Minibinder variants against an HPt domain

An exposed phenylalanine marks this site on an HPt domain-containing protein from Bacillota, amid other hydrophobic side chains and next to a cluster of arginines. Every structure and binding outcome here is computed, not measured.

Target sequence: MTVKECYECLGADYEDVSCRLRSEERILKFLKMVLKDTSFKDLCDAMEEQDYEKAFRAVHTLKGVLLNLGLTVQGRYAAALTEALRGRQENEEIKPLFTQLVSSYGEMCSAIKELAETSETGGIQNG

Starting 65-residue binder: MSADEVLFAIYYLIKAREFRKAWRLGKKWIKENPGVSGEDAEFVLSFVKHAAKLFGAKPSDYSDN

Structure prediction before any mutation:
Amino acid sequence: MTVKECYECLGADYEDVSCRLRSEERILKFLKMVLKDTSFKDLCDAMEEQDYEKAFRAVHTLKGVLLNLGLTVQGRYAAALTEALRGRQENEEIKPLFTQLVSSYGEMCSAIKELAETSETGGIQNG
Amino acid sequence: MSADEVLFAIYYLIKAREFRKAWRLGKKWIKENPGVSGEDAEFVLSFVKHAAKLFGAKPSDYSDN
């Protein structure tokens, strides 16, 4: 699986990220950093604690992380949750939006992991 | 410092909302690396501006004044 194929699978904006980062190798490095990014874990912890200030800050950062890489589907879910959390108070929109983001983020991470494994093994045929 | 190394350092500063520091790091890198092409210099500064806006920066956060 190529970086472009991964983006197509995710409905992400490959042309935008390719234009801005100029290298598939660099894009892959940033995608691997997404797997290590703590904003999603921080969001989940904040939601469990019902700490909506922390949740807002975490999802606002997560939105930036996703959009910087052209991951527009997940970025839009994060943006919607950011708006629902802007008041820092519980409301009926937050839990459905959080559930939707969690599901979509999990699918994204699975695709990135597959891409990373394929990239690391696909060039080793010497010998 | 390579272009990739400065780009990642800039990115982490932007994530921390240190937009002015990120901008200054990009400009310092360009000044300290005069052999860098004008395209690579433009690329680094363009990355700072675009990424900073996504994390909530305003134009005043990366003005020289």

The binder's helix 1 lays Phe8 and Tyr11 over target Phe30 and Met33, while its helix 3 reaches from target Arg22 to Leu67. Each candidate is compared with the parent, the best design so far.

With A3L, predicted affinity rises. Ala3, in helix 1, has no stable contact, whereas leucine grazes target Arg26. So light a touch explains little, though the longer side chain may shelter the arginine's aliphatic stem. Leu3 is carried forward.

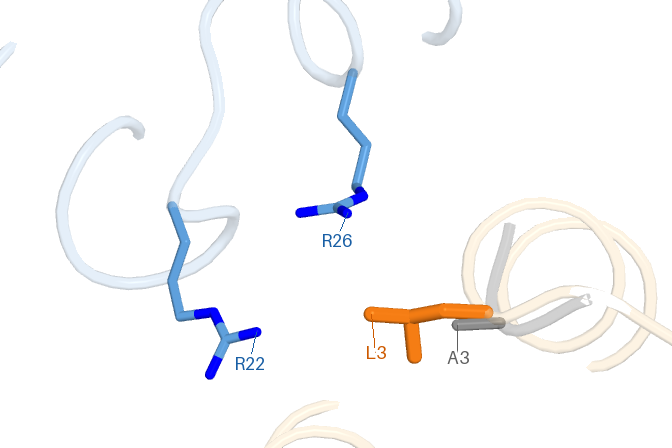
A3L near target Arg22 and Arg26, with the old side chain gray, the new one orange and target residues blue. In every panel, a dashed line is a polar contact in that particular model; the text goes by what most predictions agree on, which may be fewer bonds.

F8S with D40A is far less likely to bind, by the model. In the parent, Phe8 covers target Lys29, Phe30 and Met33, and Asp40 pairs with target Arg22. The candidate has no reliable placement, and either loss could be responsible.

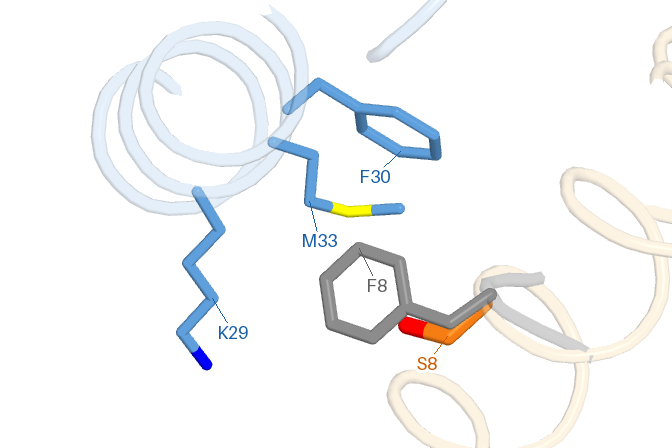
F8S overlaid on the parent's pose, beside target Lys29, Phe30 and Met33.

F43H with F47Y, both in helix 3, is predicted to stabilize the complex. His43 keeps target Leu21 and Arg22, leaves Arg26 and hydrogen-bonds to the Arg20 backbone. Tyr47 keeps target Leu21 and trades Phe30 for Arg20 and Asn68, hydrogen-bonding to the latter. Nearby, binder Glu42 replaces Asp40 as the partner of target Arg22, and binder His50 loses its hydrogen bond. Rings with polar groups may suit this partly polar surface. Both substitutions are kept.

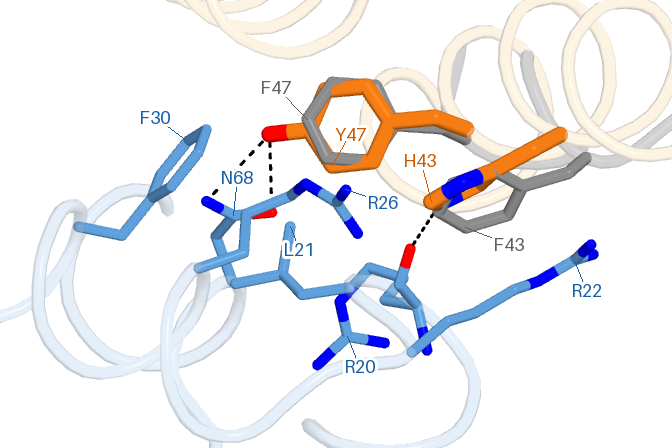
F43H and F47Y among target Arg20, Leu21, Arg22, Arg26, Phe30 and Asn68.

Y11Q with F55L gives a poorer predicted binder. Gln11 retains target Phe30 and hydrogen-bonds to Asn68, but both it and binder Tyr12 lose target Met33. Leu55 stays on target Gly64 and exchanges Val65 for Leu67. The new bond apparently cannot repay the lost aromatic packing.

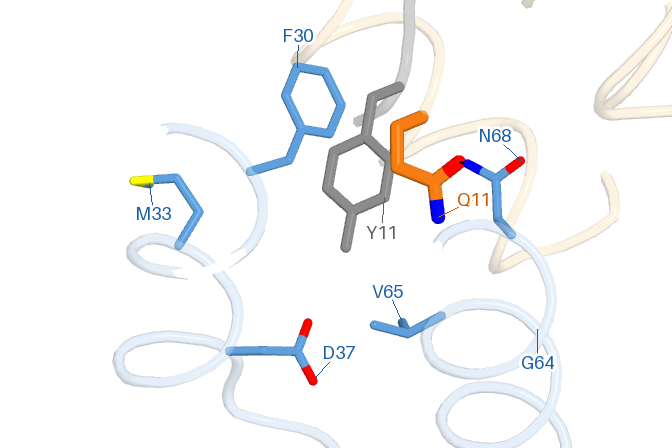
Y11Q with target Phe30, Met33 and Asn68.

F8I with H43F leaves predicted affinity about level. Ile8 holds target Phe30 and Met33 but not Lys29. Phe43 rests against target Arg20, Leu21 and Arg22 without histidine's backbone hydrogen bond. The substitutions may each be tolerated or may offset one another, and the parent stays.

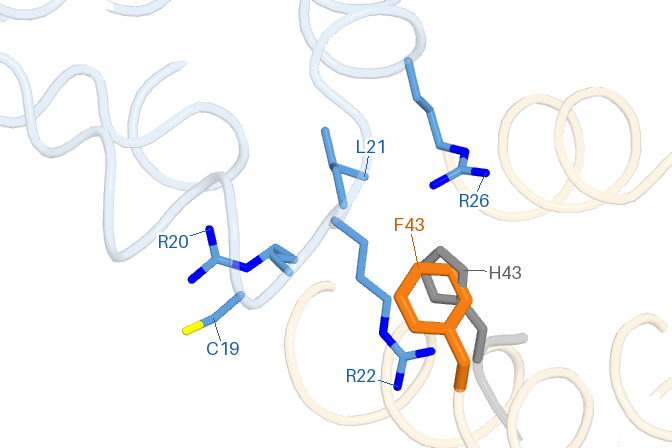
H43F beside target Arg20, Leu21 and Arg22.

Y12I with Y47Q is predicted to destabilize the complex severely, and no dependable pose emerges. Tyr12 in the parent contacts target Met33, while Tyr47 spans target Arg20, Leu21 and Asn68. Glutamine can hydrogen-bond, but neither replacement offers a ring's broad face, which may be the problem.

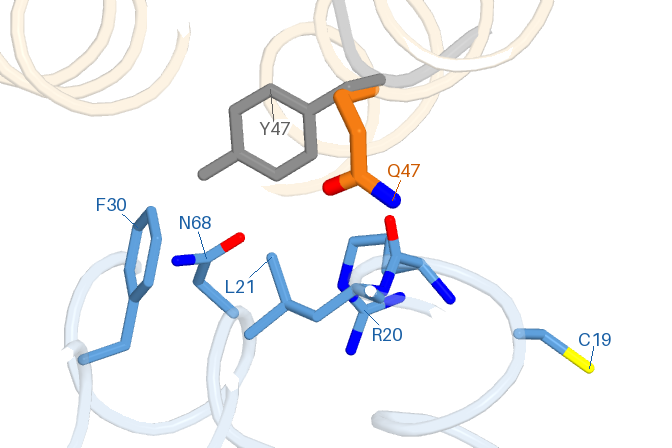
Y47Q superposed on the parent's pose, near target Arg20, Leu21 and Asn68.

F8I with H50S is a better predicted binder. Ile8 covers target Lys29, Phe30 and Met33 as phenylalanine does. Ser50 hydrogen-bonds to target Arg20, which His50 only leans against, and binder Leu54 loses touch with that arginine. The new bond is a plausible cause, although H50S is not tested alone. This candidate becomes the parent.

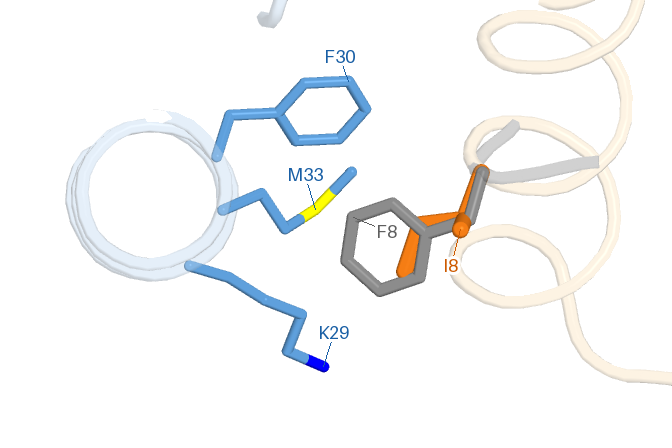
F8I against target Lys29, Phe30 and Met33.

With L3W and K15V, predicted affinity falls sharply. Trp3 meets target Arg26 more fully than leucine does. However, Lys15 forms a salt bridge with target Asp37 and lies along Thr61 and Val65, while the short, uncharged valine only brushes Thr61. That loss seems the likelier cause.

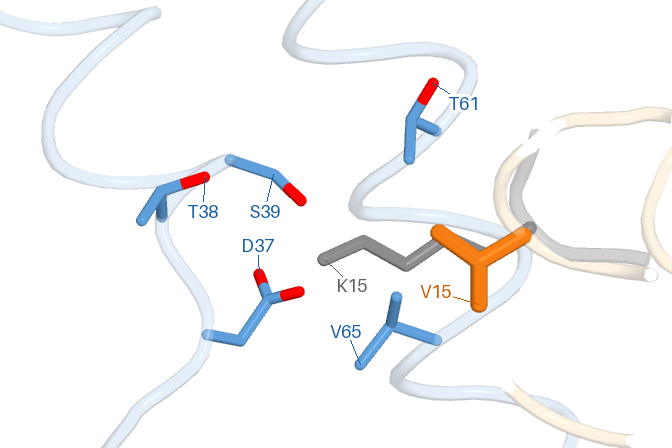
K15V near target Asp37, Thr61 and Val65.

H43L with S63E is about as likely to bind as the parent, by the model. Leu43 keeps target Arg22 but gives up Leu21 and the Arg20 backbone bond, suggesting that this bond is dispensable. Binder loop position 63 makes no lasting contact as either residue. Neither substitution is kept.

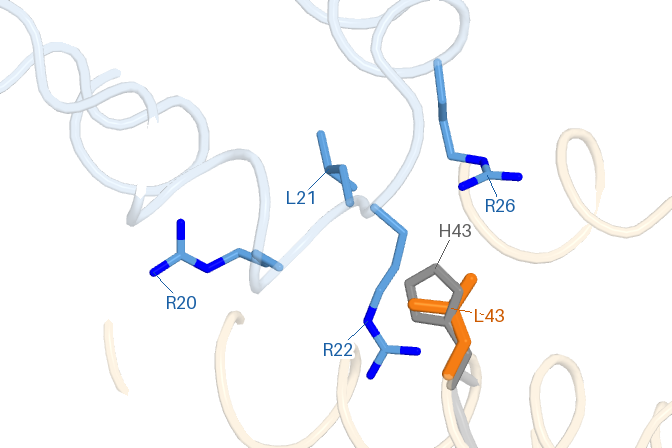
H43L with target Arg20, Leu21 and Arg22.

K15H with A51Q makes a far poorer predicted binder, without a trustworthy pose. Histidine, shorter and mostly neutral, probably cannot reproduce lysine's bridge to target Asp37. Ala51 just reaches target Arg20 and Asn68, so glutamine there might also crowd the interface.

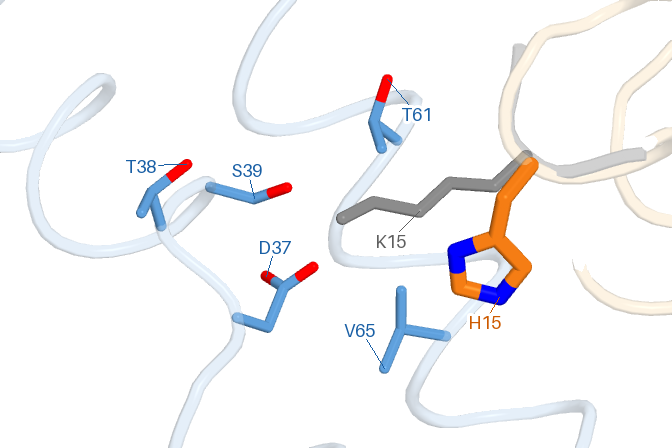
K15H beside target Asp37, Thr61 and Val65.

E42D with H43D is predicted to destabilize the complex. The shorter Asp42 loses the salt bridge to target Arg22. Asp43 takes it over, but lacks histidine's contacts with target Leu21 and the Arg20 backbone. The charge pair merely moves, which apparently does not compensate.

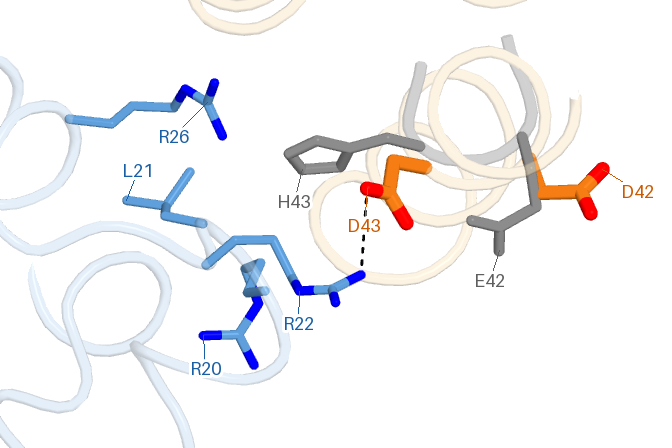
E42D and H43D near target Arg20, Leu21 and Arg22.

L7Q alone makes predicted affinity fall steeply. Leu7 rests on target Arg26, and glutamine keeps that contact and adds a hydrogen bond. Yet binder Glu42 yields its salt bridge to Asp40, His43 loses its backbone bond, and Tyr47 no longer packs against target Asn68. A hydrophobic residue here may help seat both helices, and burying an amide could cost more than its bond returns.

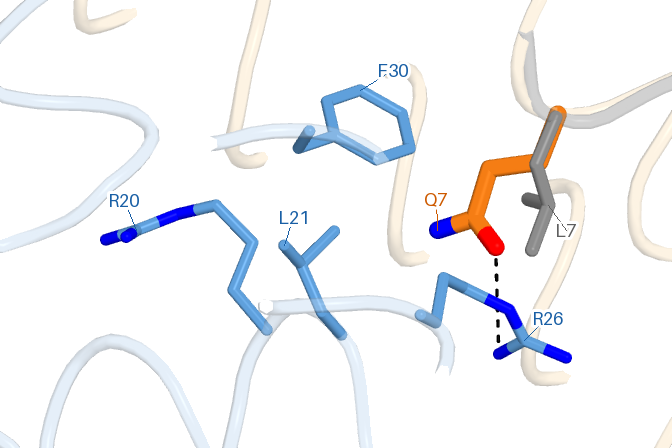
L7Q among target Arg20, Leu21, Arg26 and Phe30.

By the model, E42Q with F55Q is less likely to bind. Neutral Gln42 lets go of target Arg22, and Gln55 touches target Gly64 but not Val65, where phenylalanine covers both. Lost charge pairing and lost hydrophobic cover may each contribute.

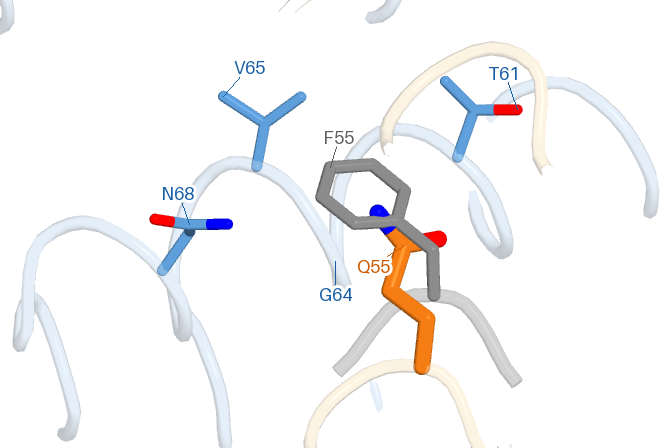
F55Q beside target Gly64 and Val65.

K15Q with L54S is a much poorer predicted binder. Gln15 keeps target Thr61, but loses Val65 and reduces the Asp37 salt bridge to a hydrogen bond. Ser54 still meets target Leu67 and Asn68, with less nonpolar surface than leucine. Similar contacts seem insufficient without the charge and bulk behind them.

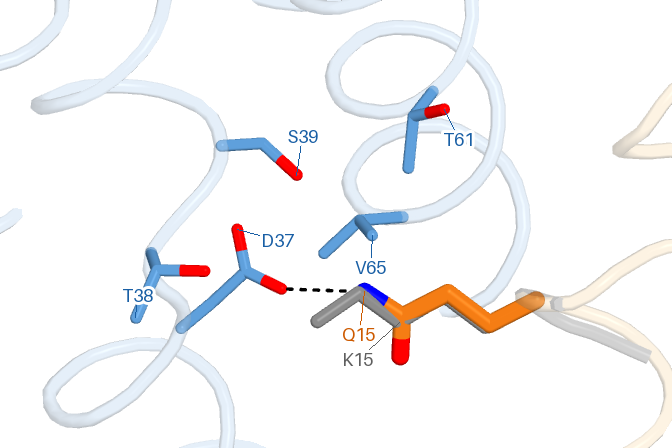
K15Q with target Asp37, Thr61 and Val65.

H43S with L54Y is predicted to destabilize the complex greatly. Ser43 preserves the bond to the target Arg20 backbone but no longer covers Leu21 or Arg22. Tyr54 adds target Gly64 to leucine's contacts, while binder Glu42 and Ser50 lose their bonds to the arginines. Serine may be too small, or tyrosine may displace helix 3.

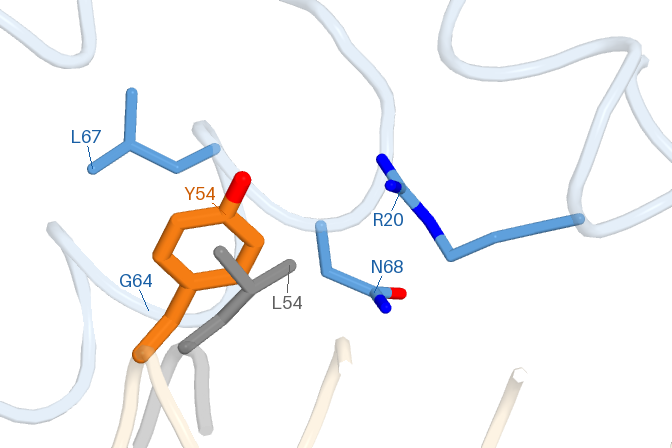
L54Y near target Gly64, Leu67 and Asn68.

For L7E with L54W, predicted affinity falls a long way, and the binder's placement is uncertain. The parent's leucines contact target Arg26, Leu67 and Asn68. Glutamate could in principle pair with that arginine, but the result echoes L7Q, and tryptophan's bulk may add to the harm.

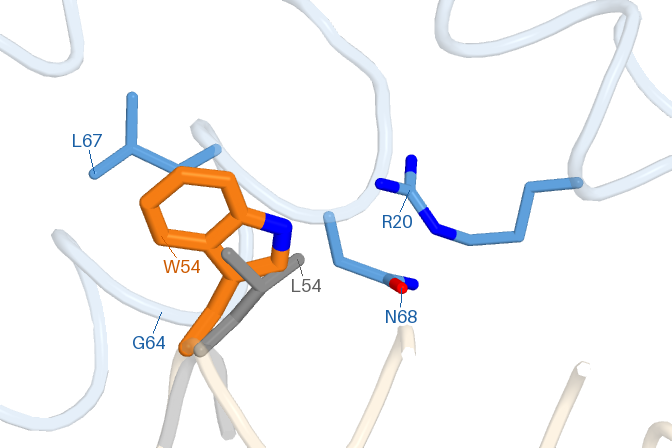
L54W with target Arg20, Gly64, Leu67 and Asn68.

R17I is predicted to leave the complex about as stable. Arg17, in a binder loop, hydrogen-bonds to target His60, whereas isoleucine makes no persistent contact. The bond appears to add little, perhaps because water competes for it. The parent is retained.

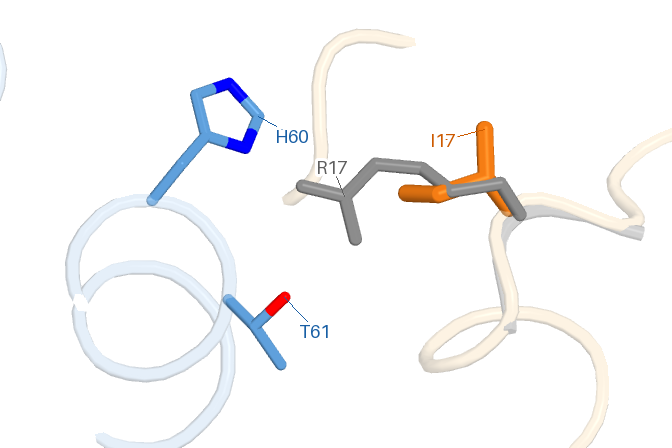
R17I beside target His60 and Thr61.

The best design overall carries A3L, F8I, F43H, F47Y and H50S, and is a far better predicted binder than the start.

Final sequence: MSLDEVLIAIYYLIKAREFRKAWRLGKKWIKENPGVSGEDAEHVLSYVKSAAKLFGAKPSDYSDN

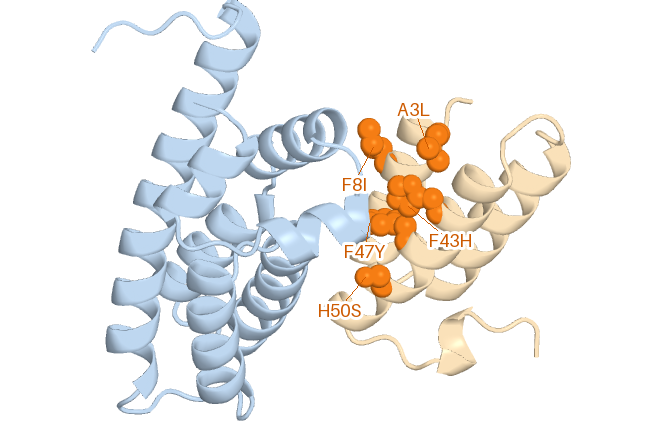
The final complex, with the target pale blue, the binder pale orange and side chains that differ from the start as orange spheres.

On binder helix 1, the predictions favor hydrophobic cover flanked by charge pairs. Leu3 and Leu7 sit by target Arg26, while Ile8, Tyr11 and Tyr12 cover the patch around target Phe30 and Met33. At one end Asp4 pairs with target Arg26 and Lys29, and at the other the long, positive Lys15 reaches target Asp37.

On helix 3, they favor packing mixed with polar bonds: Glu42 and Ser46 for target Arg22, Ser50 for target Arg20, and Tyr47 across target Leu21 and Asn68. Position 43 appears to accept histidine, phenylalanine or leucine, and nonpolar Leu54 and Phe55 cover the target helix from Gly64 to Asn68.

The predictions argue most directly against a polar residue at binder position 7. With the caution that the evidence comes from paired substitutions, they also disfavor replacing Lys15, exchanging interface rings for serine, aspartate or glutamine at positions 8, 11, 43, 47 and 55, and making Leu54 much smaller or larger.